Editing a minibinder against a DUF5611 domain-containing protein

The target, a DUF5611 domain-containing protein from Euryarchaeota: MKVSKAFYPTSCKHILGDSISEYKFKRGFKPETERIKNVLEEVFQVEPQNDGDKLVIQYGAIKELKAWVENKKLFVETRSDLSVKDQDVILDTNKKFRDFLEEATGYTAKERLKMAKKEVSGEEK

The starting binder, 66 residues long: SMYDLIKKKLEEFPEEVKEIVEFIKLNDEVIKKMADNPLMKKMLGKEGDITPEEFIFLIEYVLANQ

Predicted complex (target, then binder):
Amino acid sequence: MKVSKAFYPTSCKHILGDSISEYKFKRGFKPETERIKNVLEEVFQVEPQNDGDKLVIQYGAIKELKAWVENKKLFVETRSDLSVKDQDVILDTNKKFRDFLEEATGYTAKERLKMAKKEVSGEEK
Amino acid sequence: SMYDLIKKKLEEFPEEVKEIVEFIKLNDEVIKKMADNPLMKKMLGKEGDITPEEFIFLIEYVLANQ
């Protein structure tokens, strides 16, 4: 559920191509800004800029990606460039974003999906 | 079919997609048009483990290009 709101506007942010998400770190993956910076550089092949405590990049179909560590969690805010029409660019962007999350958090997309379903159901199988 | 996969994912991620569903009034006609988009095949048809955030991202791009 909680992709958008407790501390963010309830407006249709995802529909405008914007999103803010929080991610847990797997054991052994330290919640440290310098490590996250190195992962961004490795995956996206760009040097992140600083916006205060946040790391900022632009890549492909992502107009702006901000990443920061807070309360031992990874926060990622993206603004999508919906004018991008090249499907290969969109696919590459998605793959690199998935790679970034996996390398930064230690959890694969499948594992994060399983974790999200478990939290929503309030039940463990 | 791609139509059935989209409907399955909408049912699988009900909380994550409900705002976008309400905003764009997703219905069978819209879903059929989305199913014809090649990006849908590439991201949903090949990747069995699409996450809710990736699915929402995909919907937004597909609809923006209609």

The site includes a helical stretch of the target bearing Gln87, Ile90, Leu91, Asn94 and Arg98. Nearby are Tyr23 and Ser80 in strands, Ala61, Asp81 and Leu82 in loops, and more helical surface at Ala109, Lys110 and Leu113. The binder meets these mainly with its third and fourth helices and the loop between them. All structures and binding effects described here come from computation, not measurement. Each variant is made from, and compared with, the best design so far, called the incumbent. Edits always refer to the binder.

Binder Met43 lies against target Leu91 and Asn94, while binder Ile50 grazes target Arg98 and Leu113. What's the binding verdict on p.Met43Ile with p.Ile50His? Unfavorable: weaker predicted binding. The variant has no dependable placement on the target. A branched isoleucine may fit less well than flexible methionine, but the histidine could equally be responsible.

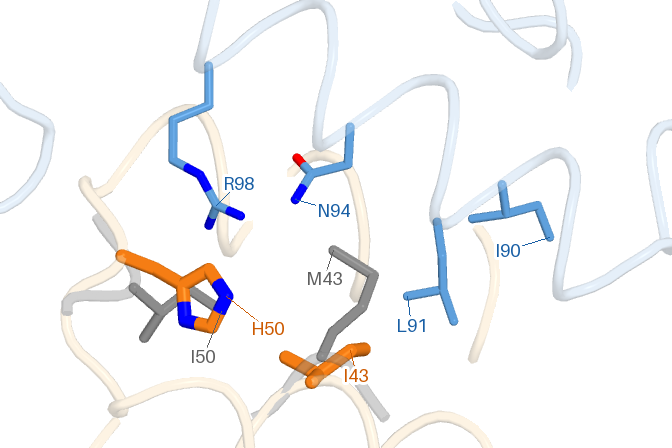
The edits p.Met43Ile and p.Ile50His, with old side chains in gray, new ones in orange, and target Ile90, Leu91, Asn94 and Arg98 in blue. These views use one predicted model apiece and draw its polar contacts as dashes; the description keeps to bonds found in a majority of the models.

Binder Glu60, in the fourth helix, touches target Ile15 and hydrogen-bonds to its backbone. Briefly, what does p.Glu60Ile do to predicted binding? It impairs it. No clear bound arrangement emerges, perhaps because an isoleucine side chain cannot accept a hydrogen bond.

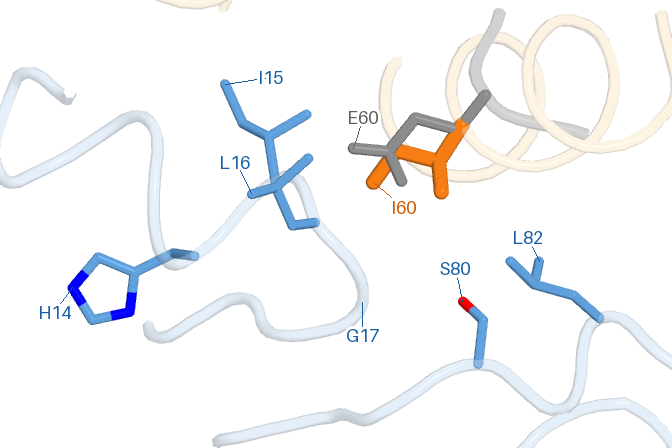
The edit p.Glu60Ile near target Ile15, Leu16 and Ser80.

Binder Leu39 rests on target Gln87, Ile90 and Leu91. Binder Tyr61 sits among target Ala61, Ser80, Asp81, Leu82 and Ile90, hydrogen-bonding to the backbones of Ala61 and Asp81. Would p.Leu39Met with p.Tyr61Ile be a gain or a loss for binding? A predicted loss. The complex is too uncertain to read contacts from. Both new residues are hydrophobic, which suggests that shape or hydrogen bonding also matters at one or both positions.

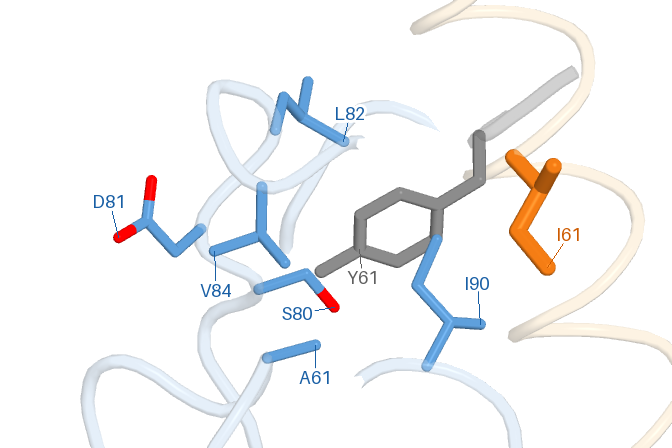
The edit p.Tyr61Ile among target Ala61, Asp81, Leu82 and Ile90.

Binder Phe13, in the first helix, leans on target Leu113. Is the p.Phe13Trp variant a stronger binder? No, it is predicted to be weaker. Its position on the target is unresolved; the larger indole ring may not fit where a phenyl ring does.

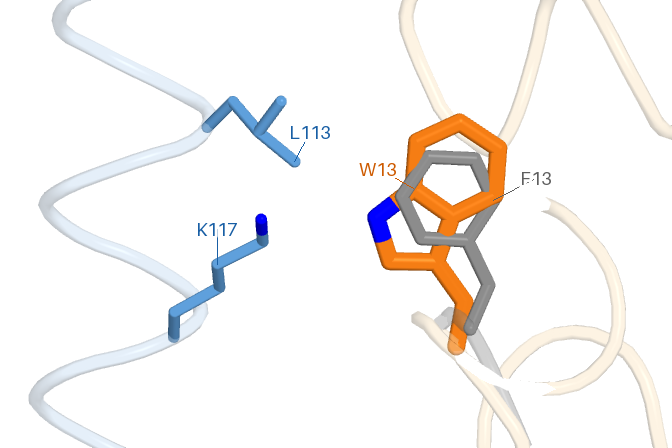
The edit p.Phe13Trp, overlaid on the earlier design's pose, with target Leu113 and Lys117.

Binder Pro52, at the start of the fourth helix, only brushes target Leu113. Is it correct to say that p.Pro52Ala outperforms the incumbent in binding? Incorrect; it is predicted to underperform, and it finds no reliable docking. So light a contact explains little, though proline's rigidity may help set the turn into the helix.

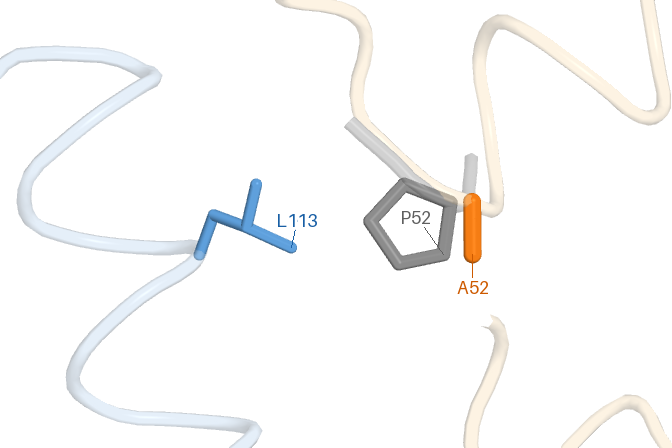
The edit p.Pro52Ala, superimposed on the earlier pose, beside target Leu113.

Binder Glu12 lies against target Lys117 and forms a salt bridge with it, while binder Phe13 touches target Leu113. What's the verdict on p.Glu12Asn with p.Phe13Tyr? Unfavorable: binding is expected to weaken. The new contacts cannot be assigned. Losing the charge pair could hurt, as could bringing a hydroxyl up to a leucine.

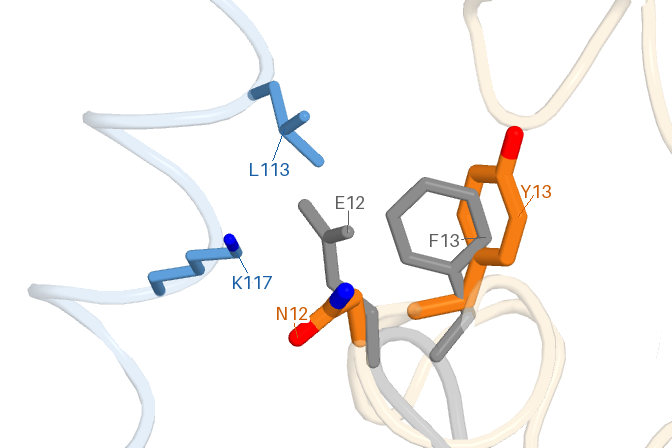
The edits p.Glu12Asn and p.Phe13Tyr with target Leu113 and Lys117.

Binder Glu15 has no lasting target contact, and binder Ala64 just reaches target Leu82. In short, how does p.Glu15Met with p.Ala64Met affect binding? It impairs it in the prediction, leaving the bound geometry in doubt. A long side chain at position 64 might crowd the target loop, but the two edits are not tested apart.

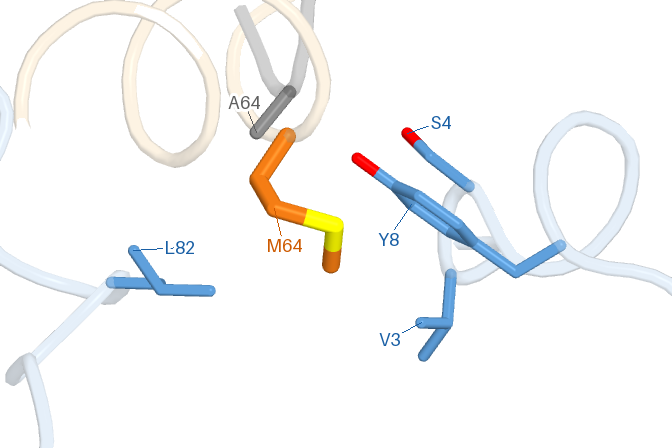
The edit p.Ala64Met near target Val3, Tyr8 and Leu82.

Binder Ile20 touches target Ile15, and binder Tyr61 has its packing and backbone hydrogen bonds around target Ala61 and Asp81. Would p.Ile20Leu with p.Tyr61Ile be a gain or a loss? A loss in computed binding, with no settled placement. Isoleucine may suit position 61 poorly, although both variants that contain it carry another edit.

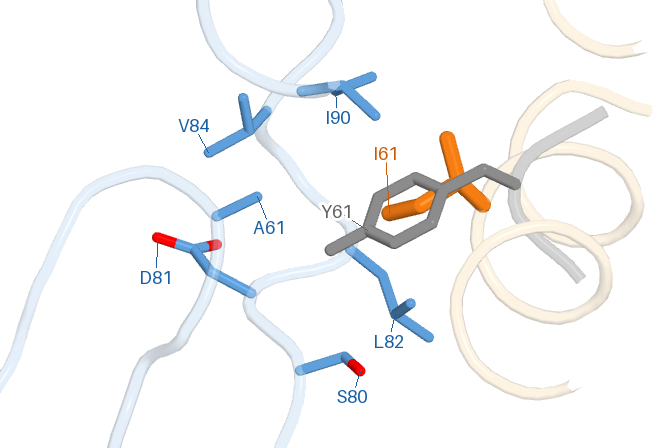
The edit p.Tyr61Ile with target Ser80, Asp81, Leu82 and Val84.

Binder Glu54, in the fourth helix, contacts target Asn94 and forms a salt bridge with target Arg98. Is p.Glu54Tyr a stronger binder? No, it is modelled as a weaker one. Where it sits is unclear. The likely cost is trading arginine's negatively charged partner for a bulky, neutral ring.

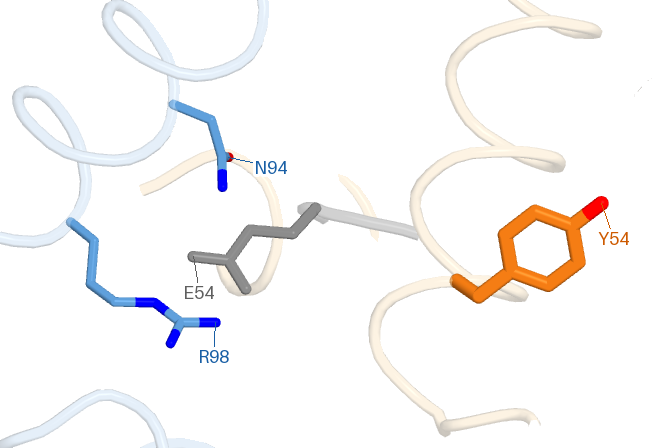
The edit p.Glu54Tyr, laid onto the earlier pose, with target Asn94 and Arg98.

Neither Glu15 nor Phe23, both in the binder's first helix, holds a consistent target contact. Does p.Glu15Val with p.Phe23Arg outperform the incumbent? No; predicted binding is on par. Binder Val15 now meets target Ala6, and binder Arg23 skims target Thr10. These peripheral contacts appear to add little, and the edits are not kept.

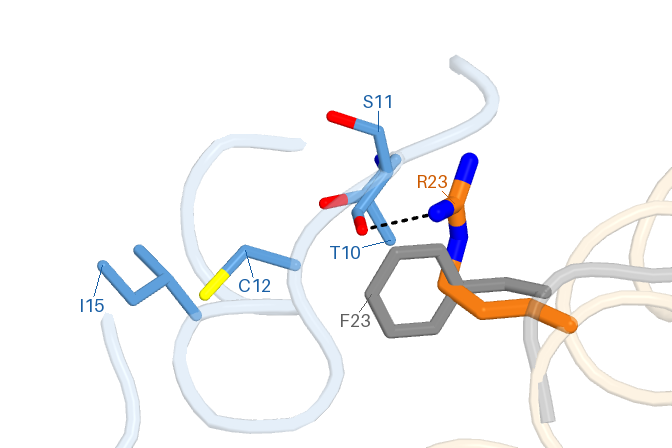
The edit p.Phe23Arg near target Thr10, Ser11 and Cys12.

Binder Glu53, in the fourth helix, hydrogen-bonds to target Tyr23. What's the binding verdict on p.Glu53Trp? Unfavorable: weaker predicted binding, without a trustworthy bound structure. Tryptophan lacks the carboxylate that can accept a tyrosine's hydrogen bond, and it may also be too large.

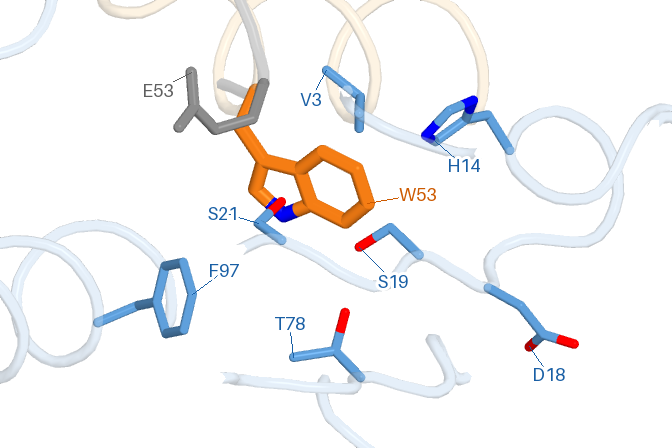
The edit p.Glu53Trp, overlaid on the earlier pose, near target His14, Ser21, Thr78 and Phe97.

Binder Pro38, at the start of the third helix, makes glancing contact with target Gln87. Briefly, what does p.Pro38His do to binding? It is predicted to impair it. The docking becomes uncertain, and the old contact offers little explanation; an effect on the binder's local shape is possible.

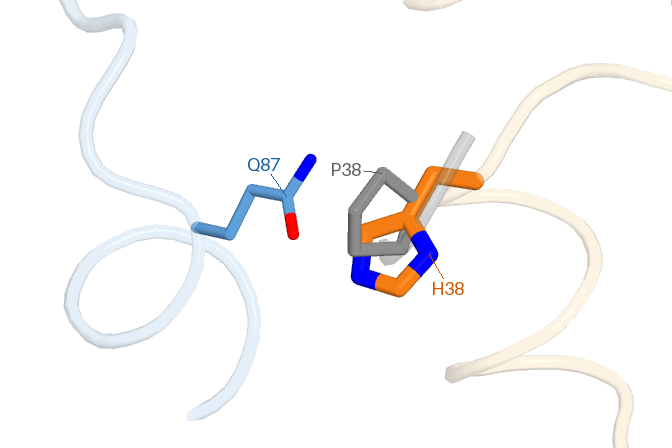
The edit p.Pro38His beside target Gln87.

The incumbent is still the starting design, whose Phe23 has no regular partner on the target. Would p.Phe23Lys alone be a gain or a loss? Neither one, by prediction, so it is not adopted. The lysine lightly touches target Tyr8, Pro9, Thr10 and Ser11, while binder Ile20 parts from target Ile15. These changes may offset each other or simply matter little.

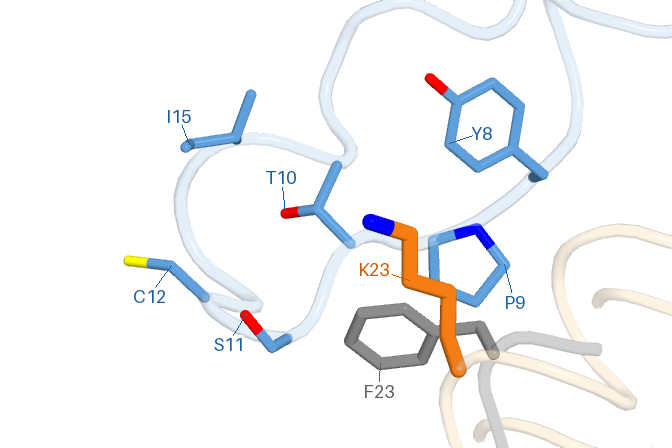
The edit p.Phe23Lys near target Tyr8, Pro9, Thr10 and Ser11.

Binder Pro14, in the first helix, and Val30, in the second, both lack stable target contacts. Is the variant with p.Pro14Lys and p.Val30Thr a stronger binder? Yes, it is predicted to be stronger, and it becomes the incumbent. Neither new residue engages the target, but the binder shifts: its Phe23 gains contact with target Ser11, and its Ile20 leaves target Ile15. The benefit is probably indirect and cannot be credited to either edit alone.

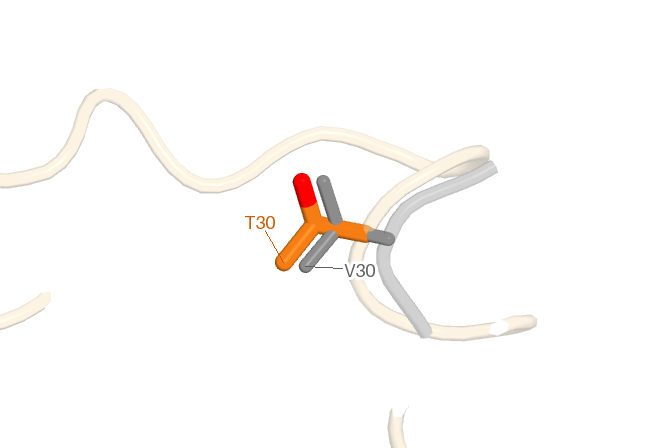
The edit p.Val30Thr, with no target residue close enough to be drawn.

Binder Tyr61 still hydrogen-bonds to the backbones of target Ala61 and Asp81, touching these along with Ser80, Leu82 and Ile90. Is it correct to say that p.Tyr61Met outperforms the incumbent? Correct; predicted binding is far better, and this is the new incumbent. Methionine gives up the hydrogen bonds and nestles against target Asp81, Leu82, Val84 and Ile90. Binder Phe57 now reaches target Ala61 and Ser80, and binder Glu60 hydrogen-bonds to that serine. Binder Phe23, Pro52 and Glu60 lose contact with target Ser11, Leu113 and Leu16, respectively. A slim, flexible chain plausibly follows this largely hydrophobic patch and lets its neighbors close in, as a broad tyrosine or branched isoleucine may not.

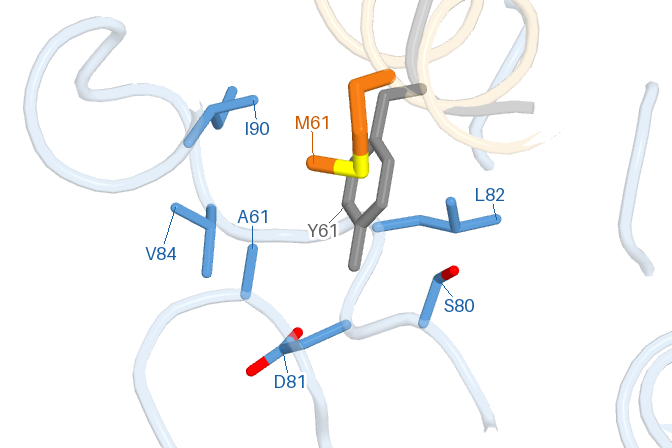
The edit p.Tyr61Met among target Asp81, Leu82, Val84 and Ile90.

Binder Glu53 lies against target Tyr23 and hydrogen-bonds to it; binder Leu63 makes no sustained target contact. What's the verdict on p.Glu53Phe with p.Leu63Thr? Unfavorable: far weaker predicted binding, with no well-defined complex. This agrees with the tryptophan result in suggesting that position 53 needs its polar partner, though threonine could also unsettle the fourth helix.

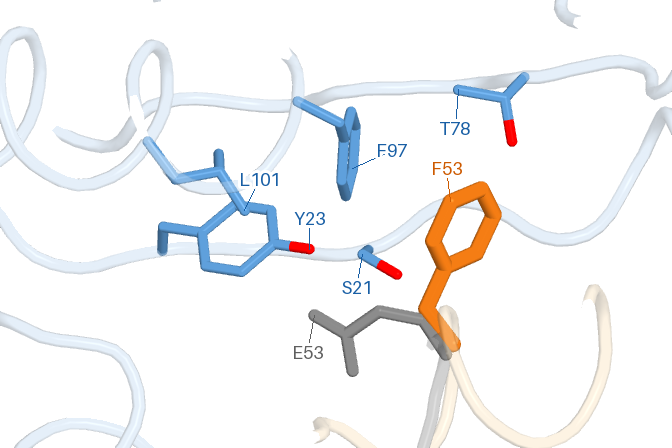
The edit p.Glu53Phe, superimposed on the earlier pose, with target Tyr23, Phe97 and Leu101.

Binder Leu39 covers target Gln87, Ile90 and Leu91. Binder Asn65 touches target Lys85 and hydrogen-bonds to the backbone of target Val84. In brief, how does p.Leu39Thr with p.Asn65Gln affect predicted binding? It greatly impairs it. The variant cannot be placed with confidence. Threonine may be too small and polar for the patch, or glutamine too long for the backbone bond.

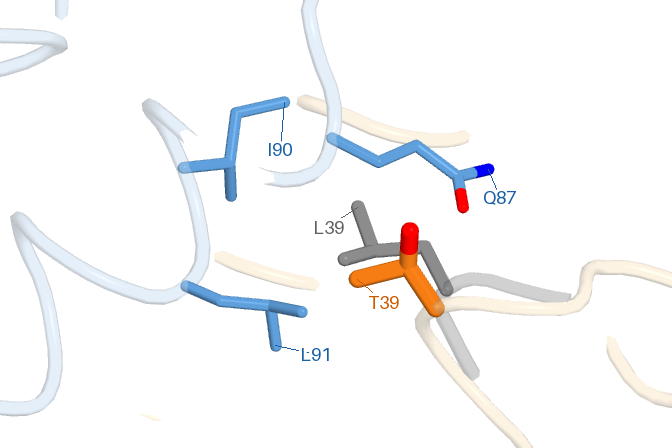
The edit p.Leu39Thr, laid onto the earlier pose, with target Gln87, Ile90 and Leu91.

In the current incumbent, binder Phe23 rests against target Pro9. Would p.Phe23Lys be a gain or a loss here? A predicted gain, and the edit is carried forward. The lysine has no steady partner on the target, but binder Asn37 gains a hydrogen bond to target Gln87. Lysine may suit a partly exposed position better, although the contacts do not show how it helps. The same edit makes no real difference in the starting design, so its value seems to depend on the edits adopted since.

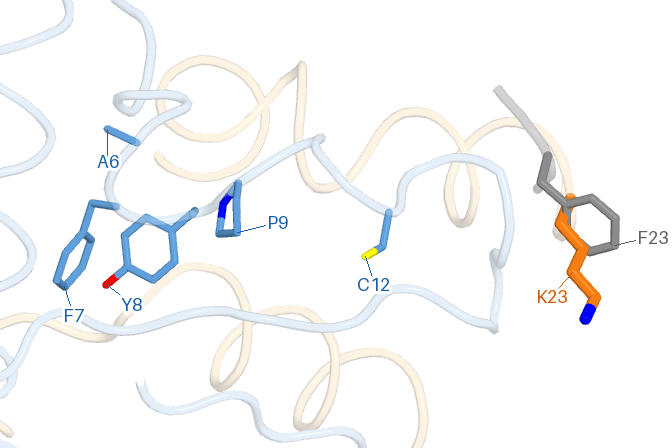
The edit p.Phe23Lys near target Phe7, Tyr8 and Pro9.

Binder Phe57, in the fourth helix, contacts target Ala61, Ser80, Ile90, Thr93 and Asn94. Is p.Phe57Ser a stronger binder? No, it is predicted to be far weaker. No convincing bound position remains. Small, polar serine probably leaves a gap where the ring spans the target's loop, strand and helix.

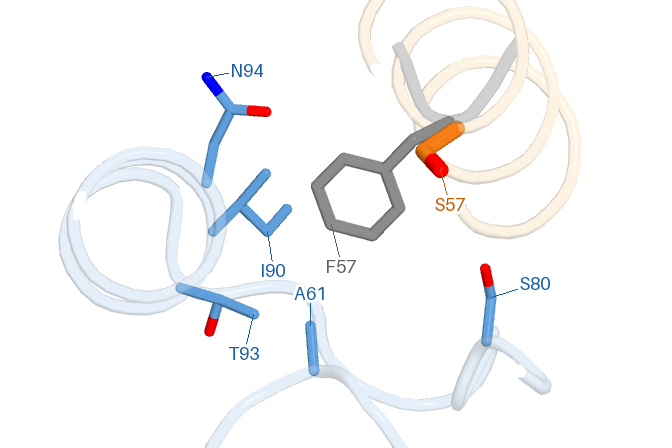
The edit p.Phe57Ser, overlaid on the earlier pose, with target Ala61, Ser80, Ile90, Thr93 and Asn94.

The best design overall carries p.Pro14Lys, p.Phe23Lys, p.Val30Thr and p.Tyr61Met. It is predicted to bind far better than the starting design, and its interface is modelled with confidence.

Its sequence: SMYDLIKKKLEEFKEEVKEIVEKIKLNDETIKKMADNPLMKKMLGKEGDITPEEFIFLIEMVLANQ

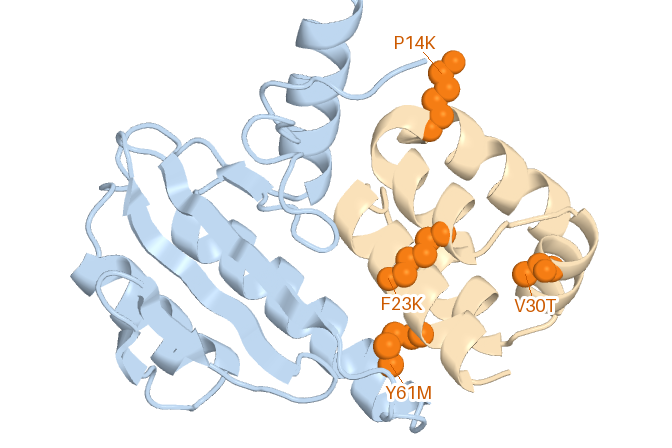
The whole final complex, with the target in pale blue, the binder in pale orange, and side chains that differ from the start as orange spheres.

Against this target, the predictions favor a hydrophobic center supplied by the binder's third and fourth helices. An aromatic Phe57 reaches from target Ala61 and Ser80 across to Ile90, Thr93 and Asn94. A flexible Met61 fits against target Leu82, Val84 and Ile90, and is much preferred to tyrosine despite that residue's hydrogen bonds. Binder Leu39 and Met43 cover the surface around target Leu91, though the case for keeping them rests on paired edits.

Around that center, the predictions favor glutamates at binder positions 53, 54 and 60, partnering target Tyr23, Arg98 and Ser80, respectively. They also favor keeping binder Phe13 against target Leu113, and the binder's prolines at 38 and 52. Away from direct contact, binder Lys14 with Thr30, and Lys23 in the later design, appear to help indirectly. The changes to avoid, on this computed evidence, are hydrophobic or aromatic replacements for those glutamates, a small polar residue at 57, a larger ring at 13 and, less certainly, isoleucine at 61 or extra bulk at 64.